# Side-chain substitutions in a minibinder against eIF2B subunit beta

The target, metazoan translation initiation factor eIF2B subunit beta: ENYHISWQDSRNRSETTLNNMPGADKETDLSERIEAFLADLKRGGSGTGPLRGSGEMARETTALLRRITAQARWSSAGDLMEIIRNEGRRMTAAQPSETTVGNMVRRVLKIIREEYARSRGSSEETDQQESLHKLLTSGGLSEENFRQHFASLKANVIEAINELLTELEGTTDNIAMQALEHIHSNEVIMTIGRSRTVEAFLKDAARKRKFHVIVAECAPFCQGHEMATSLSKAGIETTVIADAAIFAVMSRVNKVIIGTQTVLANGGLRAVNGTHTLALAAKHHSTPLIVCAPMFKLSPQFPNEEEIFHKFVSPHEVLPFTEGEILSKVNVHCPVFDYVPPELITLFISNIGGNAPSYIYRLMSELYHPEDHEL

The starting binder, a 72-residue minibinder: SREERKERAFDRFWERVERRIEREGIPERRAFLIRWRILYIERLLKDFLRNNDVSLEEFREELDRLYDSLFR

Here is the predicted structure of the unmutated complex.
């Protein structure tokens, strides 16, 4: 329990103590960086931990995985993959609600598989029937042991991870630049809470369109207040409503545009509490629901995995301390996340373009290898 | 063309898989994993068939073997 906490701000001193050697080597420095990242995850995910957005979480996780690839001792792709899986399991255990971490681990595992296969790609071709058989059984089933050594593999994997980092850096801008295709002047747009992606999307449209945004505040943290302030400072006419007013106001709304924490394997969402109510209200009024979601938020998790919805906040966020008598007499539940079924969603907008929820399945298959559905 | 006939054979294979998933009431998570494997193979297969010439008969035989392996 005292592994790191008092040393977070003086990280170098704590990590040097853990190494117990003068002039720490690369593997010892790597271990210290891994433990520091795990400690940060235990303090909270991208929405509740150190002031870190999901995009930053994706980039930091990927950069750590690149460092592991560069500095850990491994000789074969199989060795590297096991190291990456072990650290990915530790990261997931440190903050189960932070699905972005597992997603980036899976992206890197797929990179390793593909670079290994490319290195092997000049294998002899003596029988096309046998090659087809191997493709249909090996490519989709895990019979490869990844034990052959290739001198260029490390450099090739690192270069592919660098390409992934470049993709991550451009994600918000690539989503935001699509906004003019979807937002027209004189429209009323509703959103909930605060999403930096939706914020960028709306601000991009405001460069050429005049429209009104209604922001549901998203109690109890009311991050919608920060969202509304940011939009107003950008010159966008903005109104804040209580979450309970969503149905009352929806008849005046032309479209709903939201972010999400996670896009699930079935195309549904894990989103901030209140989002399911918003989606139902939109459906009731035949108002389109558009979700802005970077590709790194697509996760091969299924809605019935209860641990991804097991995050609650203090009862005092719902009832103030002055309500002490009530708190002694009732149970108070404050869930952070809400499930939105895919049938309530009209369109996803990601950094690669717009897709219907039914297409999420195919996008998932392009991002991750089937064997990596569980770490 | 020969590629078109193989593509239709793959489509029929996919339909066969979906019919079995529905008929047997395969749980949603397992069905997801089966479909994911087929999608992944489909992508690799398109590249393979552009660069290799396998008879339609041999292709169908391997699809039958894949089908059996998906449901074991």
């Amino acid at each position: 329990e005292n592994y790191h906490i008092s040393w977070q701000d003086s990280r170098n001193r704590s990590e040097t103590t853990l190494n117990n050697m003068p002039g720490a080597d690369k593997e010892t420095d790597l271990s210290e960086r891994i433990e520091a990242f795990l400690a940060d995850l235990k303090r909270g995910g991208s929405g509740t931990g150190p002031l870190r957005g999901s995009g930053e979480m994706a980039r930091e996780t990927t950069a750590l995985l690149r460092r592991i690839t560069a500095q850990a001792r491994w000789s074969s792709a199989g060795d590297l993959m096991e190291i990456i899986r072990n650290e990915g399991r530790r990261m997931t255990a440190a903050q189960p609600s932070e699905t972005t971490v597992g997603n980036m681990v899976r992206r890197v595992l797929k990179i390793i598989r593909e670079e290994y296969a490319r290195s092997r790609g000049s294998s002899e071709e003596t029988d096309q029937q046998e090659s087809l058989h191997k493709l249909l059984t090996s490519g989709g089933l895990s019979e490869e042991n990844f034990r052959q050594h290739f001198a260029s593999l490390k450099a090739n994997v690192i270069e592919a991870i660098n390409e992934l980092l470049t993709e991550l850096e451009g994600t918000t801008d690539n989503i935001a630049m699509q906004a003019l295709e979807h937002i027209h002047s004189n429209e009323v747009i509703m959103t909930i809470g605060r999403s930096r992606t939706v914020e960028a999307f709306l601000k991009d449209a405001a460069r050429k369109r005049k429209f009104h945004v209604i922001v549901a505040e998203c109690a109890p943290f009311c991050q919608g207040h920060e969202m509304a302030t940011s939009l107003s400072k950008a010159g966008i006419e903005t109104t804040v409503i209580a979450d309970a007013a969503i149905f009352a106001v929806m008849s005046r709304v032309n479209k709903v545009i939201i972010g999400t924490q996670t896009v699930l394997a079935n195309g549904g969402l894990r989103a901030v509490n209140g989002t399911h109510t918003l989606a139902l209200a939109a459906k009731h009024h035949s108002t389109p629901l558009i979700v802005c979601a970077p590709m790194f938020k697509l996760s091969p998790q299924f809605p019935n995995e209860e641990e991804i919805f097991h995050k609650f906040v203090s009862p005092h966020e719902v009832l103030p301390f002055t309500e002490g008598e009530i708190l002694s007499k009732v149970n108070v539940h404050c869930p952070v996340f809400d499930y939105v079924p895919p049938e309530l969603i009209t369109l996803f907008i990601s950094n690669i373009g717009g897709n219907a929820p039914s297409y999420i399945y195919r996008l998932m298959s392009e991002l991750y290898h089937p064997e990596d559905h569980e770490l | 063309s020969r590629e078109e006939r193989k593509e239709r054979a793959f489509d029929r294979f996919w339909e066969r898989v979906e019919r079995r998933i529905e008929r047997e009431g395969i749980p949603e998570r397992r069905a997801f994993l089966i479909r994911w494997r087929i999608l992944y193979i489909e992508r690799l297969l398109k590249d393979f068939l552009r660069n290799n010439d396998v008879s339609l008969e041999e292709f169908r035989e391997e699809l039958d073997r894949l089908y059996d392996s998906l449901f074991r």

The site joined two regions of the target. One ran from Gln128 to Leu141 and offered several leucines among polar residues. The other brought Ala265, Pro300 and Phe302 together with the C-terminal stretch from Tyr361 to Glu374, making a surface rich in rings. The binder's second helix spanned both regions, while the following loop and third helix lay against the leucine-bearing one.

All structures and effects on binding described here came from a model's predictions, and none was measured in the laboratory. Each candidate carried one substitution in the binder and was compared with the baseline, meaning the best design up to that point.

1. Changing arginine 29 to glutamate left predicted affinity about the same. In the second helix, Arg29 had formed a salt bridge with the target's Glu374, whereas the glutamate only grazed the target's Phe302 and His373. The binder's Trp36 also lost a hydrogen bond to the target backbone. The tolerance of a charge reversal suggested that the salt bridge was worth little, as is common when water competes for the charges. The starting design remained the baseline.

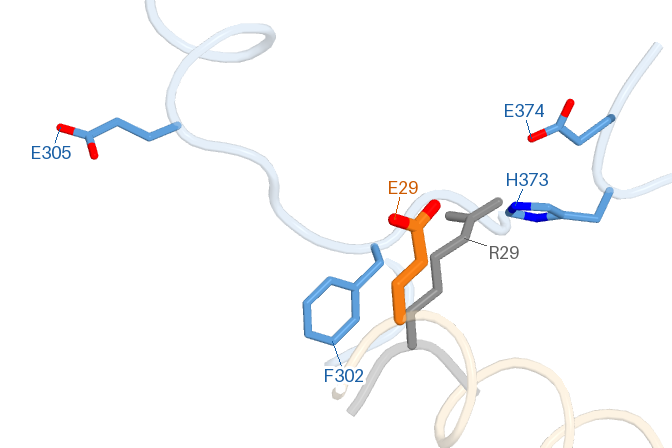
Arginine 29 to glutamate is shown with the old side chain in gray, the new one in orange, and target residues Phe302, Glu305, His373 and Glu374 in blue. Dashes in these pictures mark polar contacts in a single prediction; the text follows the consensus of the predictions, so the two can differ.

2. The substitution of glutamate 62 to isoleucine was predicted to be harmless, but offered no gain. From the third helix, Glu62 had rested against the target's Leu132, His133 and Leu136 and hydrogen-bonded to the histidine. Isoleucine, whose side chain cannot form such a bond, kept only Leu132. A hydrophobic group beside that leucine may have offset the lost contacts. The substitution was not kept.

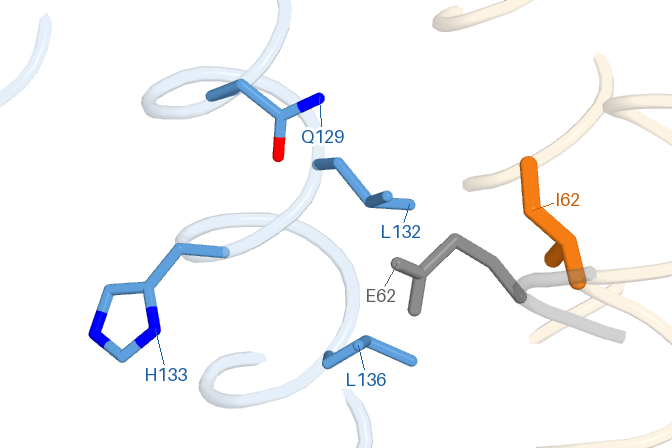
Glutamate 62 to isoleucine is shown beside target residues Gln129, Leu132, His133 and Leu136.

3. With leucine 39 to alanine, predicted affinity rose. Leu39, in the second helix, had touched the target's Tyr361, Arg362 and Ser365, and the small alanine reached only Arg362. Elsewhere, however, the binder's Trp14 gained contact with the target's Tyr361, and its Trp36 with the target's Met364. Trimming the leucine may have let these larger rings settle closer, so that a local loss bought a better overall fit. This candidate became the baseline.

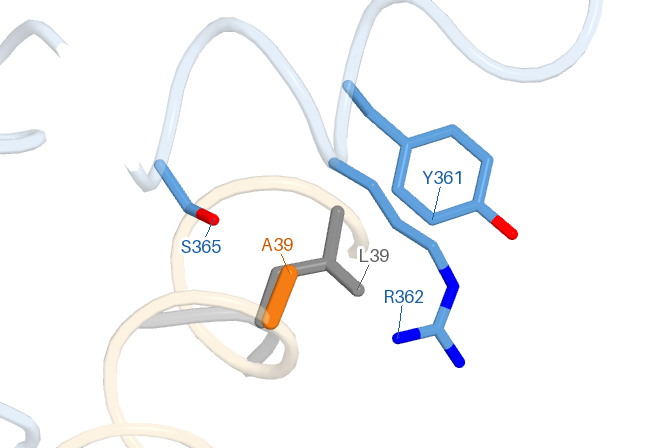
Leucine 39 to alanine is shown with target residues Tyr361, Arg362 and Ser365.

4. Changing leucine 66 to phenylalanine was predicted to improve binding. At this third-helix position, leucine had met the target's Leu136, while phenylalanine reached both Leu136 and Leu141. The broader ring plausibly covered more of this hydrophobic surface. Along the same helix, the binder's Glu61 gained a hydrogen bond to the target's Gln129 and its Arg65 met the target's His133, although its Phe59 lost contact with the target's Leu132. Phe66 joined Ala39 in the baseline.

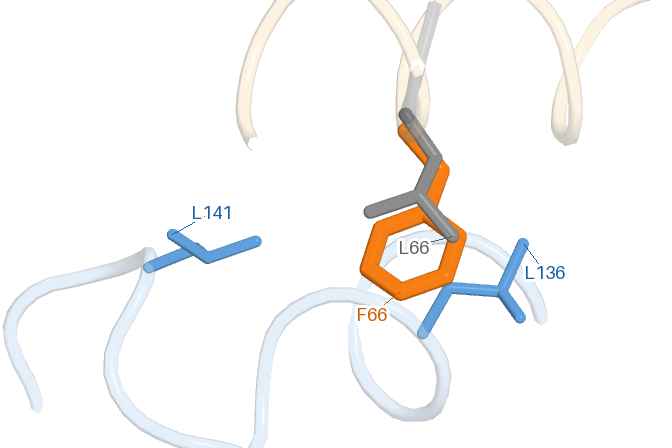
Leucine 66 to phenylalanine is shown next to target residues Leu136 and Leu141.

5. Predicted affinity fell sharply on changing tryptophan 36 to serine. From the second helix, the tryptophan had nestled among the target's Pro300, Met364, Ser365, Tyr368, His369, Pro370 and His373, with a hydrogen bond to the backbone of Tyr368. Serine made only glancing contacts and lost that bond. An indole offers a wide nonpolar face and a hydrogen-bond donor together, and serine was probably far too small to replace it. The baseline kept Trp36.

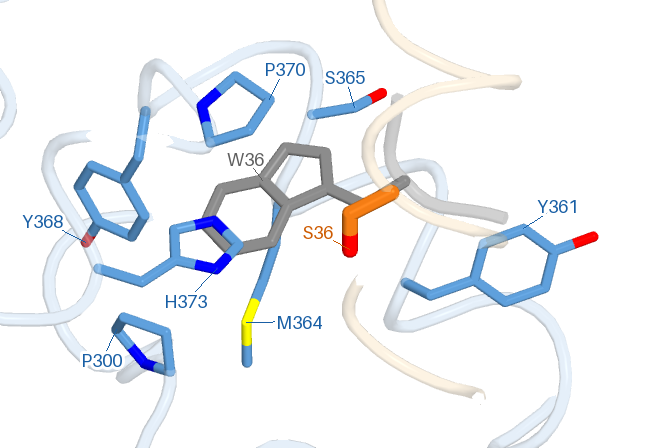
Tryptophan 36 to serine is shown among target residues Pro300, Tyr361, Met364, Ser365, Tyr368, Pro370 and His373.

6. The substitution of valine 54 to lysine was predicted to be harmful. Val54, in the loop between the second and third helices, had leaned on the target's Gln128, but lysine merely brushed Gln129. The binder's neighbouring Asp53 also lost its backbone hydrogen bond to Gln128. A long, flexible, charged side chain may have unsettled a loop that the compact valine helped to seat, and contacts gained farther away apparently did not compensate. The candidate was set aside.

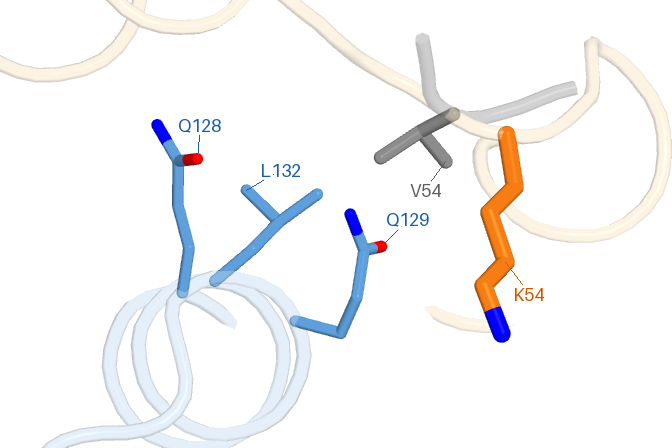
Valine 54 to lysine is shown near target residues Gln128, Gln129 and Leu132.

7. Arginine 29 to glutamate, now made in the baseline containing Ala39 and Phe66, had no clear effect on predicted affinity. Here the arginine had touched the target's Phe302 and formed a salt bridge with Glu305 instead of Glu374. Glutamate retained the Phe302 contact and gave up the bridge. A charge pair that switched partners between designs, and was dispensable in both, was unlikely to be an anchor. The baseline was unchanged.

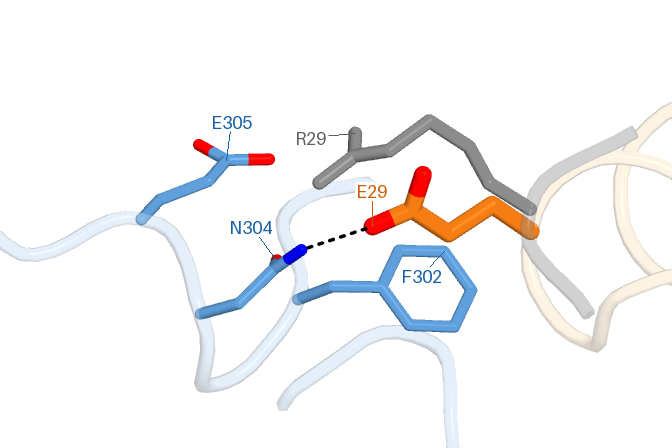
Arginine 29 to glutamate is shown with target residues Phe302, Asn304 and Glu305.

8. Changing phenylalanine 48 to isoleucine made the candidate less likely to bind, by the model. Near the end of the second helix, Phe48 had lain across the target's Ser131, Leu132 and Leu135. Isoleucine kept the two leucines but lost Ser131, and the binder's Val54 shifted from the target's Gln128 to Leu132. The shorter, beta-branched side chain probably covered this patch less well, despite being hydrophobic. Phe48 stayed.

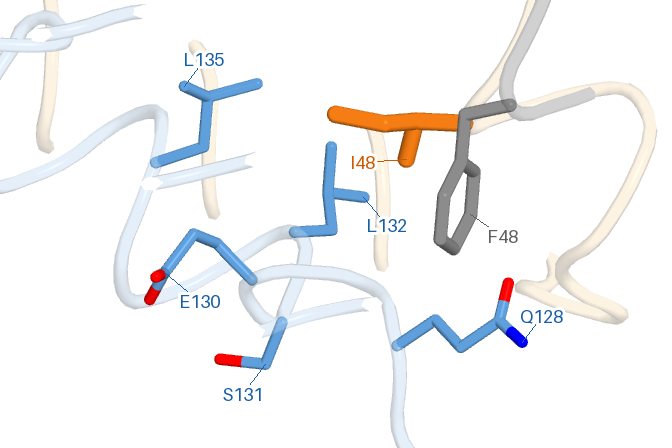
Phenylalanine 48 to isoleucine is shown beside target residues Gln128, Glu130, Ser131, Leu132 and Leu135.

9. Tryptophan 36 to aspartate was predicted to impair binding severely. Of all the target residues around the indole, aspartate retained only His373, to which it hydrogen-bonded. Another hydrogen bond appeared between the binder's Glu28 and the target's Asn266, but these polar gains did not rescue the candidate. Taken with the serine result, this pointed to loss of the large ring as the main cost, perhaps compounded by placing a charge against a partly nonpolar surface. The substitution was discarded.

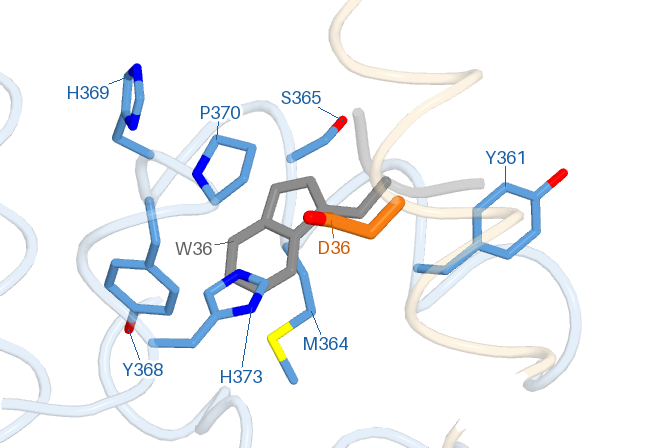
Tryptophan 36 to aspartate is shown among target residues Tyr361, Met364, Ser365, Tyr368, His369, Pro370 and His373.

10. Serine 69 to leucine was predicted to be helpful. Late in the third helix, the serine had only skimmed the target's Leu141, and leucine came just within reach of His133, Thr137 and Leu141. Such light contacts did not explain the gain by themselves. Leucine favors helices more than serine does, so it may have steadied this end of the binder. Leu69 was carried forward with Ala39 and Phe66.

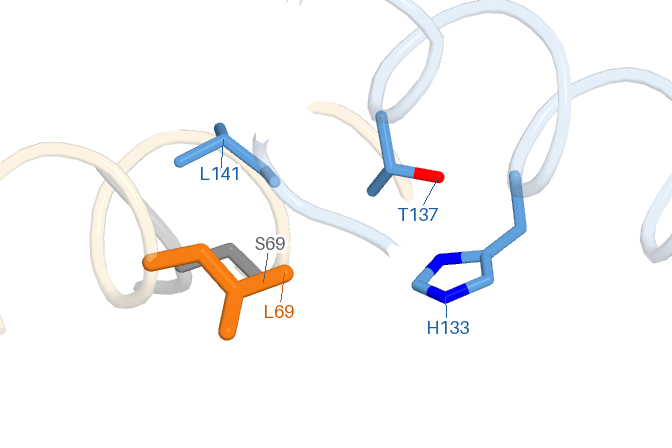
Serine 69 to leucine is shown near target residues His133, Thr137 and Leu141.

11. After changing phenylalanine 32 to lysine, predicted affinity was much lower. Phe32, in the second helix, had fitted against the target's Ala265, Phe302, Tyr361 and Met364, a largely nonpolar group well suited to an aromatic ring. The model gave no reliable placement for the lysine candidate, so its contacts could not be interpreted. Exchanging the ring for a charge in those surroundings was a plausible cause. The baseline stood.

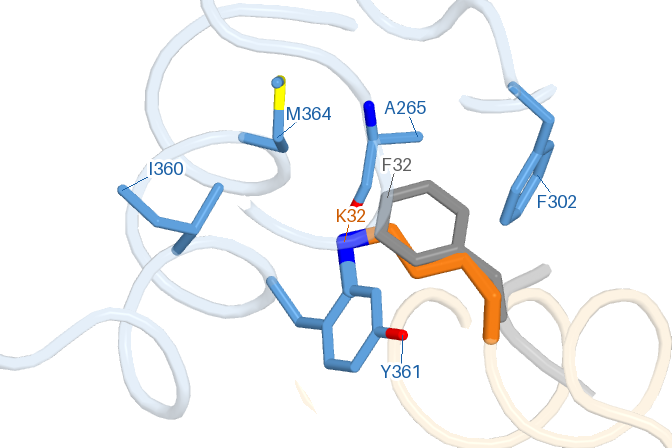
Phenylalanine 32 to lysine is shown with target residues Ala265, Phe302, Ile360, Tyr361 and Met364.

12. Phenylalanine 48 to leucine lowered predicted affinity. Leucine touched the same target residues as the ring had, Ser131, Leu132 and Leu135, and the only contact lost was between the binder's Arg65 and the target's His133. The contacts therefore offered little explanation. Since isoleucine had also fared worse, the size or flat shape of phenylalanine probably mattered here. The leucine was not adopted.

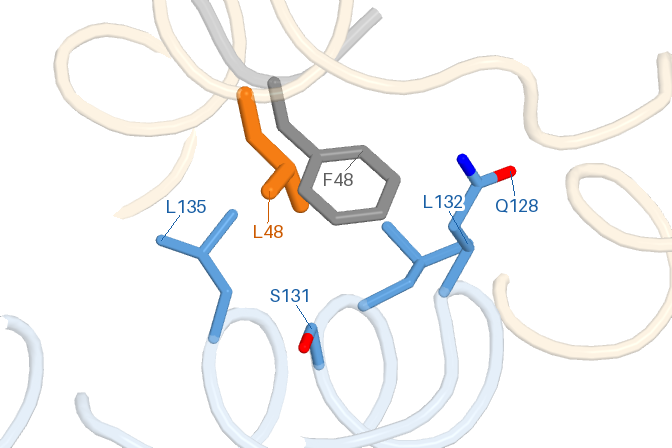
Phenylalanine 48 to leucine is shown beside target residues Gln128, Ser131, Leu132 and Leu135.

13. Changing phenylalanine 32 to aspartate made binding far less likely, by the model. Aspartate still touched the target's Phe302 and Tyr361 and added a hydrogen bond to the tyrosine, but it lost Ala265 and Met364. The binder's Trp14 also parted from Tyr361. Both positive and negative replacements had now fared badly, suggesting that this position needed nonpolar bulk. The baseline retained Phe32.

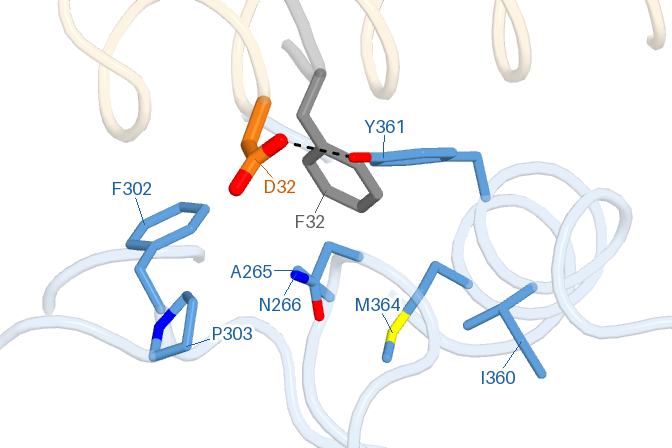
Phenylalanine 32 to aspartate is shown among target residues including Ala265, Phe302, Tyr361 and Met364.

The best design overall combined leucine 39 to alanine, leucine 66 to phenylalanine and serine 69 to leucine. Its predicted affinity was much higher than that of the starting binder, and its interface was modelled with confidence.

Its sequence: SREERKERAFDRFWERVERRIEREGIPERRAFLIRWRIAYIERLLKDFLRNNDVSLEEFREELDRFYDLLFR

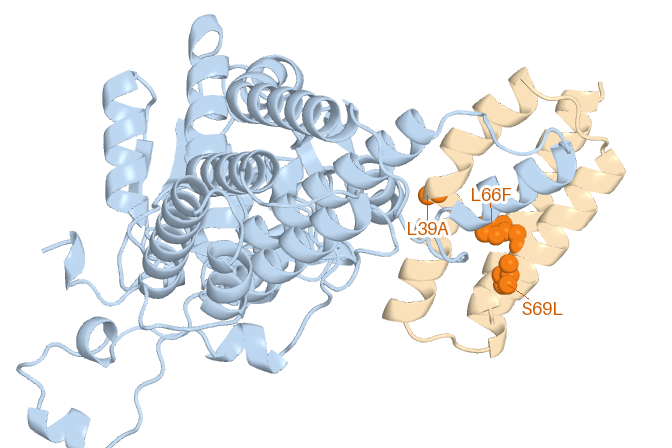
The whole final complex is shown with the target in pale blue, the binder in pale orange, and the side chains that differ from the start as orange spheres.

Against this target, the predictions favored aromatic anchors along the binder's second helix. Phe32 and Trp36 mattered most among the positions tested, filling the surface formed by the target's Pro300, Phe302 and C-terminal stretch. On the target's leucine-bearing region, phenylalanine did better than leucine at binder positions 48 and 66, and better than isoleucine at 48. Around these anchors, the model preferred a small alanine at 39, valine over lysine at 54, and leucine over serine at 69. Positions 29 and 62 tolerated the replacements tried, even at the cost of a salt bridge or hydrogen bond. The predictions argued most strongly against trading the ring at 32 or 36 for a charged or small polar side chain, even one that made a new hydrogen bond.